Researcher: The target is a POTRA domain-containing protein from an Acidobacteriota bacterium, possibly just one domain of it. The site lies mostly on strands, with some helix and loop residues, and the binder is a nanobody.

Target sequence: MLRTFRAHETVIIFCMLFLIGHSQQAQEVPSEEHIDSVMAAKVASIKEYGLRETESSSEMSTRFSEEEIARFLSDSNHMPNSVRDIEIALARDNRFIASSVIDLDRIEVPRSDDLLNPMNYLQGQLPMVMEAKVYSETGRGRLEIERVELAGIELPDVLVREMIARYTRSANNPDGWDIDAFYVFPYRIEEVRVDSGEVIVVQ

Starting nanobody: QVQLQESGGGLVQAGGSLRLSCAASGSLSRLFEVTWYRQAPGKQREWVATMSRRGSTYYASSVEGRFTLSRDNAKNTVYLQMNSLKPEDTAVYYCNLLLGIDQYWGQGTQVTVSS

The two are predicted to dock like this:
């Protein structure tokens, strides 16, 4: 079963690293004229291309820098208040690493019945790192999460999947995001690539 | 191809200080993250401290207020200043650098705190 991404969700797919809930209320961003105008223009260009009534034969590519993606993810209420200080490094072969700080005092984290599990003793503001790879086929994509660490402790895949689903639930997606699923790109996006220092959206 | 050389470990009395260094053979311009870990004999590796690319620092609760991360980009070196050392700080300390997505480890330096 295929699922559809929105344009901003396509950009954000790389950075749902930190269990993001999307916020539709990111309207007040003081002194962010440069970020908003650059990102808004790029997103508008993607939407305009995809919504044209007449199909174009010429390919269009839109490029996003590491800084643009990190700023977009950090700049608004797109993220839970428990997640901040987002950084991203983009590498060849569709790979990337993202980091943030997670405030465990602001989220509900499942605790293990195993009293020796170090996750039971973590508290406060802790660094999280996610390494992932983008798979992109004609018109659809998914993330493969290679690892997630919280304060240097690698999280089990089951916990990572549960946290992603929990924090991506919405009225239109009551089960949350399924990291294993391919999602259909909106706006006639054919491919999303990650190369050194950039994300490339191909239409 | 980037090599890390750790130094600064040794024997010190409780209450003393040491500064660990982690010198990289190449530029830190692509530094994404610095992490220090430690491992005492018979125990699992423990996270100690992390510095982000922008210089924000985070510490394990057991060392917060006593240990400080810093870096010197001109020397391609990161530092862990360890003050008010306790016998419980005795371990082999490892630095880990992410340069872009590439991970590099030092070989470790022994820190021994006598009571």
């Amino acid at each position: 079963m295929l699922r559809t991404f929105r344009a901003h969700e396509t950009v954000i797919i790389f950075c749902m690293l930190f269990l993001i809930g999307h916020s539709q209320q990111a309207q007040e961003v003081p002194s962010e004229e440069h970020i908003d105008s650059v990102m808004a223009a790029k997103v508008a260009s993607i939407k305009e291309y995809g919504l044209r009534e007449t199909e174009s034969s010429s390919e269009m590519s839109t490029r996003f820098s590491e800084e643009e993606i990190a700023r977009f993810l950090s700049d608004s209420n797109h993220m839970p208040n428990s997640v901040r200080d987002i950084e991203i490094a983009l590498a060849r072969d569709n790979r990337f690493i993202a980091s943030s700080v997670i405030d465990l005092d602001r989220i509900e984290v499942p605790r293990s019945d195993d009293l020796l599990n170090p996750m039971n003793y973590l508290q406060g503001q802790l660094p999280m790192v996610m390494e992932a790879k983008v798979y992109s086929e004609t018109g659809r994509g998914r993330l493969e999460i290679e690892r997630v660490e919280l304060a240097g402790i690698e999280l089990p895949d089951v916990l990572v999947r549960e946290m992603i689903a929990r924090y991506t639930r919405s009225a239109n997606n009551p089960d949350g995001w399924d990291i294993d699923a391919f999602y259909v790109f909106p706006y006639r996006i054919e491919e999303v690539r990650v190369d050194s220092g950039e994300v490339i959206v191909v239409q | 191809q980037v090599q890390l050389q750790e130094s600064g470990g040794g024997l010190v009395q409780a209450g003393g200080s040491l500064r660990l260094s982690c010198a990289a053979s190449g530029s830190l311009s692509r530094l994404f993250e610095v992490t220090w870990y430690r491992q005492a004999p018979g125990k699992q590796r423990e996270w100690v401290a992390t510095m982000s690319r922008r210089g924000s620092t985070y510490y394990a609760s057991s060392v917060e207020g006593r240990f400080t991360l810093s870096r010197d980009n001109a020397k391609n070196t990161v530092y862990l200043q360890m003050n008010s050392l306790k016998p419980e700080d005795t371990a082999v300390y490892y630095c880990n650098l992410l340069l872009g997505i590439d991970q590099y480890w030092g070989q470790g330096t022994q820190v021994t705190v006598s009571s």

Modeller: The structures are computed, and each change in binding reflects how a prediction model rates that variant's interface, so nothing here is measured. Numbering runs sequentially along each chain, without an antibody scheme.

Researcher: Is R53N, in the binder's CDR2, harmful or helpful?

Modeller: Very harmful, the prediction says. Binder Arg53 forms salt bridges with target Glu66 and Glu87 and a hydrogen bond to the backbone of target Ile88. With asparagine, no reliable binding arrangement emerges, probably because it lacks both the reach and the charge.

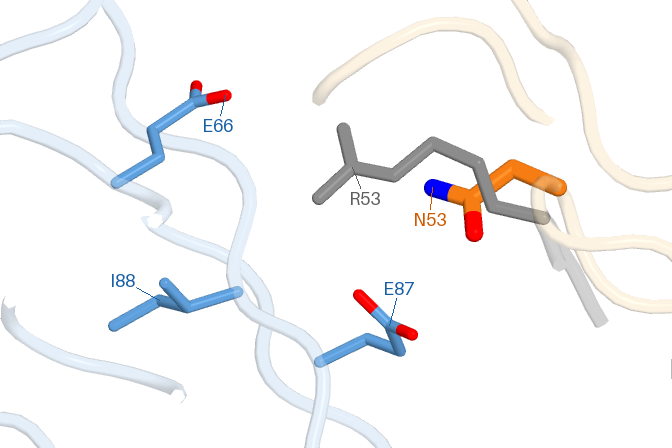
R53N overlaid on the earlier pose, with the old side chain gray, the new one orange and target Glu66, Glu87 and Ile88 blue. Dashes in these pictures mark polar contacts in a single prediction; some don't hold up in repeat predictions, and the text doesn't count them.

Researcher: Would ordering R53I give me a better binder than I have now?

Modeller: No, a far worse one is predicted. This candidate cannot be placed confidently either. Isoleucine presumably offers the two target glutamates nothing to pair with, so the starting design remains the parent sequence.

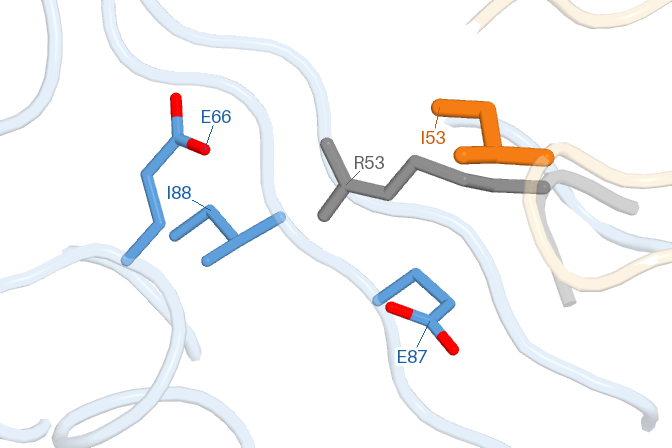
R53I overlaid on the earlier pose, beside target Glu66, Glu87 and Ile88.

Researcher: In which direction does F32L, in CDR1, push binding?

Modeller: Upward, as modelled. Binder Phe32 lies against target Glu87, Ile88, Ala89, Ile97, Ala98 and Ser99, while leucine keeps only the first three. Its neighbours adjust: binder Arg30 takes over the salt bridge to target Glu66 from Arg53, which also loses its backbone hydrogen bond and settles against target Glu87. Binder Ser52 gains contact with target Asp85, and binder Arg54 stops packing against Glu87. The smaller side chain may let the loops seat better. F32L joins the parent sequence.

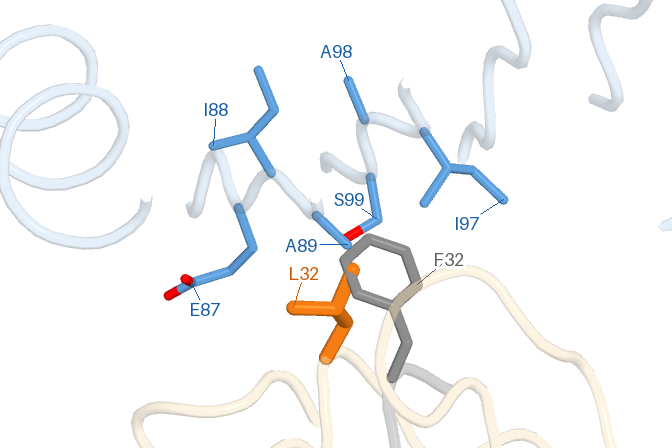
F32L with target Glu87, Ile88, Ala89, Ile97, Ala98 and Ser99.

Researcher: Is Y58K, in CDR2, harmful or helpful?

Modeller: Severely harmful, by the prediction. Binder Tyr58 hydrogen-bonds to target Asp85 and rests against target Val101 and Gln125. With lysine, the docking becomes uncertain. It could in principle pair with aspartate, but that seems no substitute for a broad ring tipped with a hydroxyl.

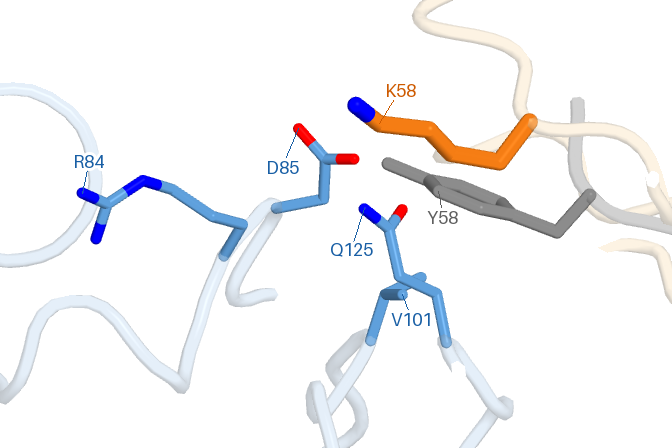
Y58K with target Arg84, Asp85, Val101 and Gln125.

Researcher: Would L32R give me a better binder?

Modeller: No, it is expected to be much worse. Binder Leu32 sits against target Glu87, Ile88 and Ala89, whereas arginine yields no dependable complex. Despite the nearby glutamate, this spot seems to prefer a compact nonpolar group.

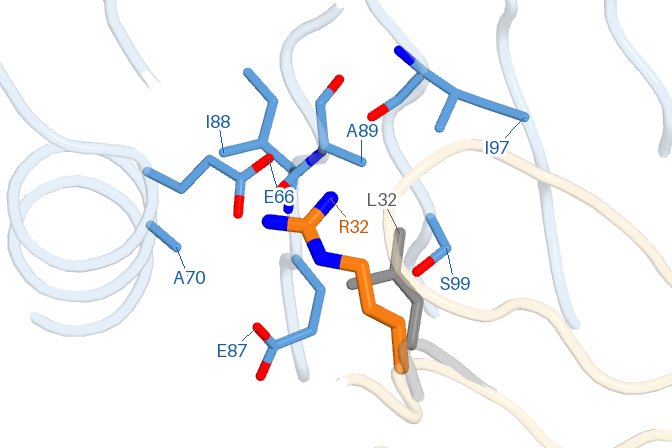
L32R overlaid on the earlier pose, near target Glu66, Glu87, Ile88 and Ala89.

Researcher: Which way does R30G, in CDR1, push binding?

Modeller: Nowhere; predicted binding stays about level. Binder Arg30's salt bridge with target Glu66 disappears, and glycine makes no lasting contact. That bridge appears dispensable, perhaps because water competes for both charges. The parent sequence keeps arginine.

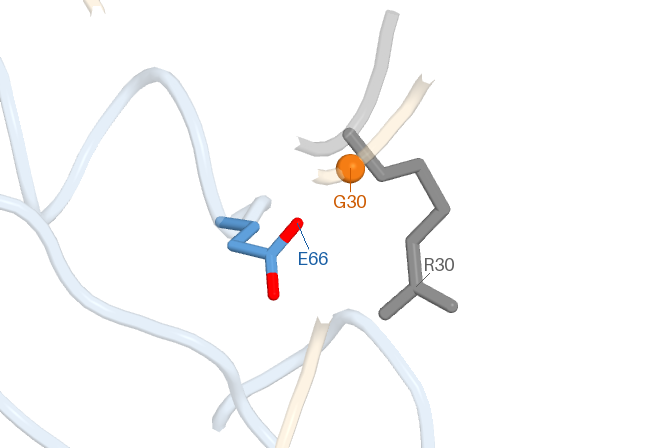
R30G with target Glu66.

Researcher: Is L32I harmful or helpful?

Modeller: Neither, according to the model. Isoleucine retains leucine's contacts with target Glu87 and Ala89, though not Ile88. An equally sized nonpolar side chain seems to serve about as well, and leucine stays.

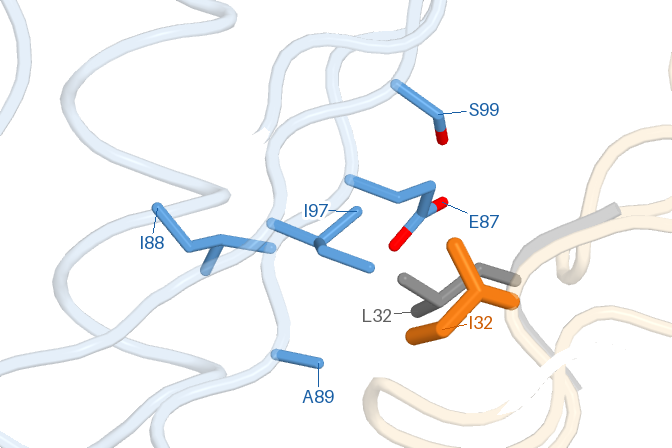
L32I with target Glu87, Ile88, Ala89, Ile97 and Ser99.

Researcher: Would ordering I101Q, in CDR3, get me a better binder?

Modeller: No, the computed result is far worse. Binder Ile101 covers target Ala91 and Ile97, both nonpolar strand residues, and the glutamine candidate finds no convincing position on the target. Burying an amide there would probably cost hydrogen bonds to water without replacing them.

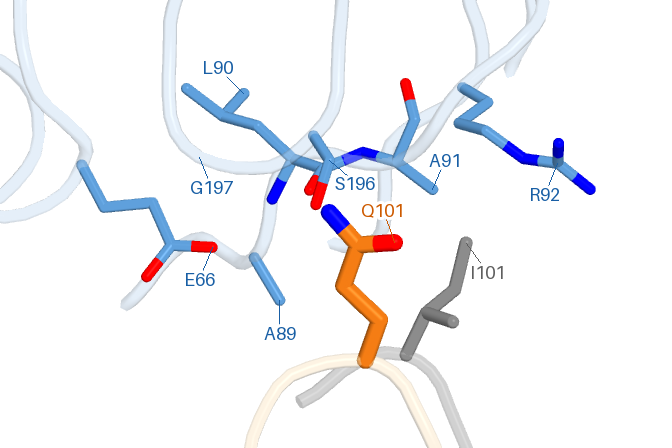
I101Q overlaid on the earlier pose, near target Ala89, Leu90, Ala91 and Arg92.

Researcher: In which direction does S56T, in CDR2, move binding?

Modeller: Downward, in the prediction. Binder Ser56 hydrogen-bonds to target Asp85, a loop residue that threonine only grazes. Threonine still has a hydroxyl, but its extra methyl may keep that group from lining up.

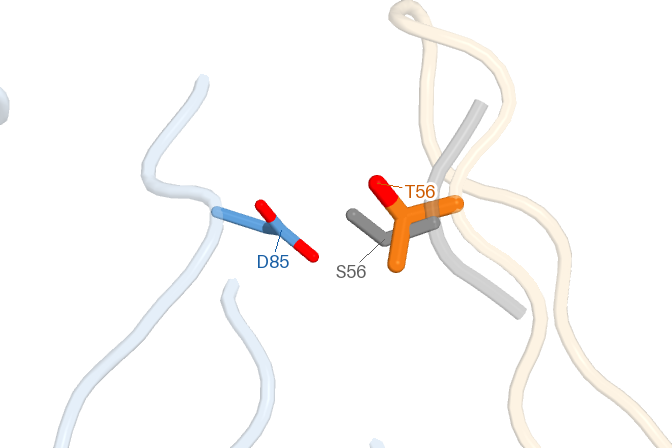
S56T with target Asp85.

Researcher: And is S56A harmful or helpful?

Modeller: Harmful, as modelled. Alanine has no hydroxyl to offer target Asp85 and hardly reaches it. Binder Ser52 also loses its contact with Asp85, while binder Gln44 gains one with target Pro118. Both replacements suggest that a small, unbranched polar residue suits position 56.

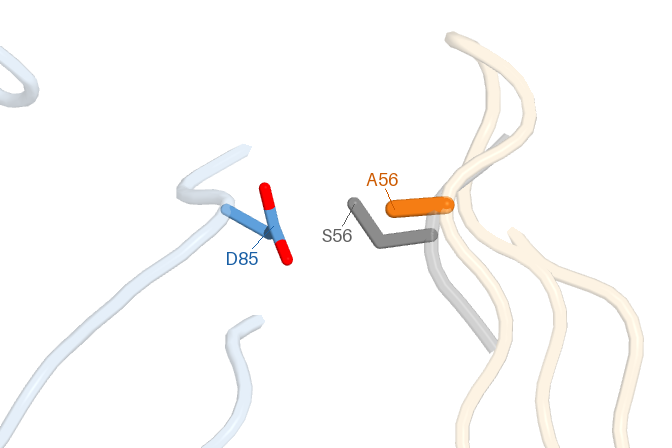
S56A with target Asp85.

Researcher: Would L32V be a better binder than the parent sequence?

Modeller: No, a worse one is predicted. Where leucine fits against target Glu87, Ile88 and Ala89, valine merely brushes Glu87, Ala89 and Ser99. Binder Trp47, in the framework, also loses contact with target Ala151. Valine is probably too short to fill the space.

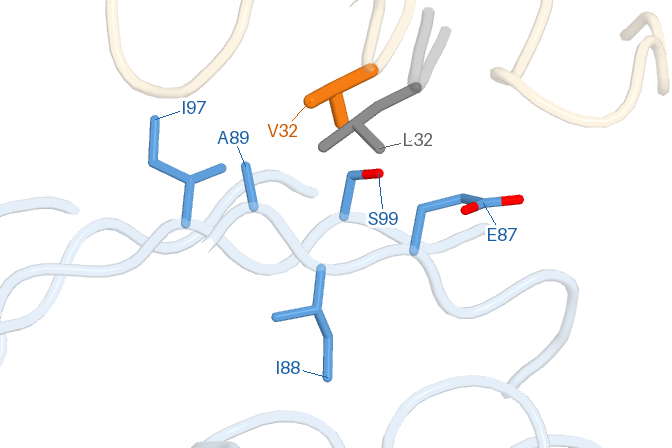
L32V with target Glu87, Ile88, Ala89, Ile97 and Ser99.

Researcher: Which way does S52A, in CDR2, push binding?

Modeller: Upward, the model predicts. Alanine rests against target Asp85 just as serine did, and binder Ser56 loses its hydrogen bond to that residue. The contacts don't explain the gain, and they suggest that this bond alone doesn't account for Ser56's value. S52A is carried forward alongside F32L.

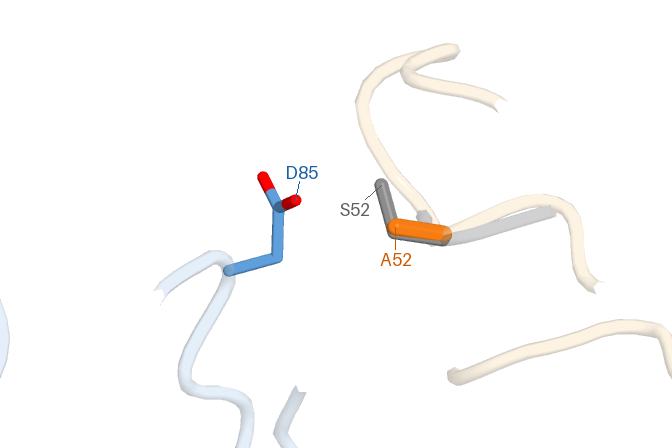
S52A with target Asp85.

Researcher: Is I101L harmful or helpful?

Modeller: Harmful, going by the prediction. In the current parent sequence, binder Ile101 contacts target Ala89, Ala91 and Ile97. Leucine keeps these and adds target Phe96, so the contacts give no clear reason. Isoleucine's branching may simply fit better.

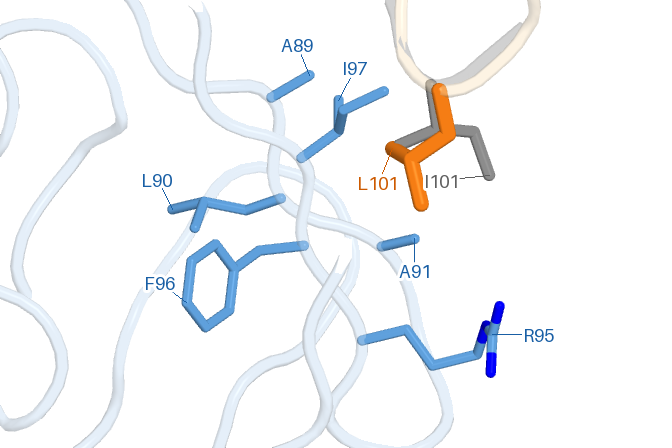
I101L with target Ala89, Ala91, Phe96 and Ile97.

Researcher: Would ordering L32H improve on what I have?

Modeller: No, expect a far worse binder. Leucine's packing against target Glu87, Ile88 and Ala89 gives way to a complex the model cannot settle on. Histidine's polar ring likely suits this patch poorly, in line with the arginine result.

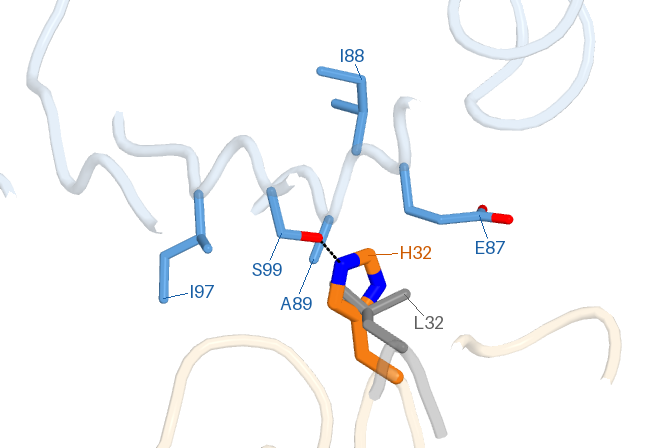
L32H with target Glu87, Ile88, Ala89, Ile97 and Ser99.

Researcher: In which direction does R53S push binding?

Modeller: Sharply downward, as computed. Binder Arg53 now lies along target Glu87 and forms a salt bridge with it; serine leaves no trustworthy placement. Together with asparagine and isoleucine, this points to a need for length, positive charge or both.

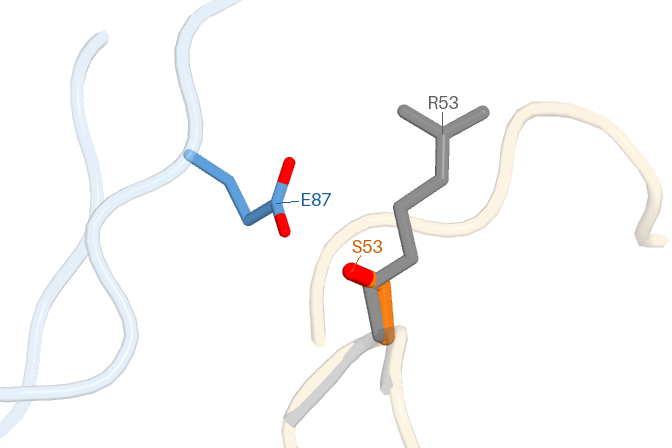
R53S overlaid on the earlier pose, beside target Glu87.

Researcher: Is E33Q, in CDR1, harmful or helpful?

Modeller: Helpful, the prediction indicates. Binder Glu33 only skims target Ser99, Pro127 and Val129, whereas glutamine hydrogen-bonds to the backbone of target Ser100. The amide is similar in size but uncharged and able to donate a hydrogen bond, which plausibly suits a strand's backbone. E33Q enters the parent sequence.

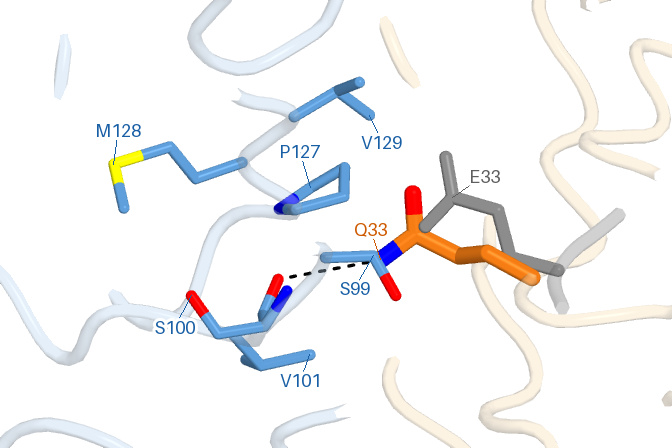
E33Q with target Ser99, Ser100, Pro127 and Val129.

Researcher: Which candidate is best overall?

Modeller: The one carrying the mutations F32L, E33Q and S52A. It is predicted to bind far better than the start, with a confidently modelled interface.

Final sequence: QVQLQESGGGLVQAGGSLRLSCAASGSLSRLLQVTWYRQAPGKQREWVATMARRGSTYYASSVEGRFTLSRDNAKNTVYLQMNSLKPEDTAVYYCNLLLGIDQYWGQGTQVTVSS

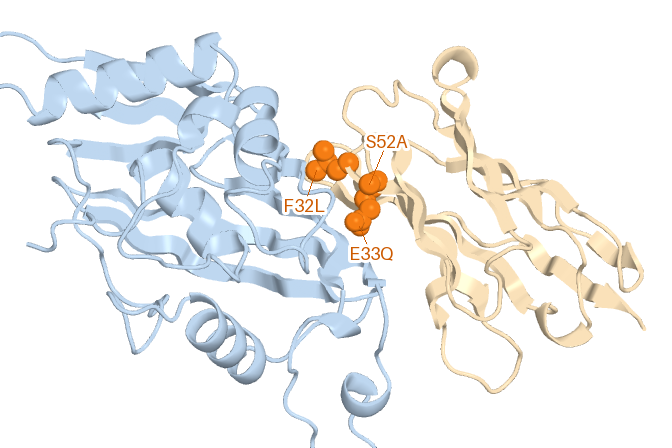
The final complex, with the target pale blue, the binder pale orange and the side chains changed by F32L, E33Q and S52A as orange spheres.

Researcher: So what does this target want from a binder?

Modeller: The predictions favor closely fitted nonpolar side chains over the strands: leucine or isoleucine at binder position 32, against target Glu87 and Ala89, and isoleucine at 101, against target Ala89, Ala91 and Ile97. They also favor glutamine at 33, facing the backbone of target Ser100.

For the acidic residues, they favor binder Arg53 beside target Glu87, and binder Ala52, Ser56 and Tyr58 around target Asp85, which both hydroxyls hydrogen-bond in the final model. Binder Tyr37, Trp47, Thr50, Arg54, Leu98 and Gln103 also make contacts, but no candidate tests them.

The largest predicted losses come from putting polar or charged residues at 32 or 101, replacing Arg53 with shorter neutral ones, or swapping Tyr58 for lysine. Even conservative mutations such as L32V, S56T and I101L lower predicted binding, so shape appears to matter alongside chemistry.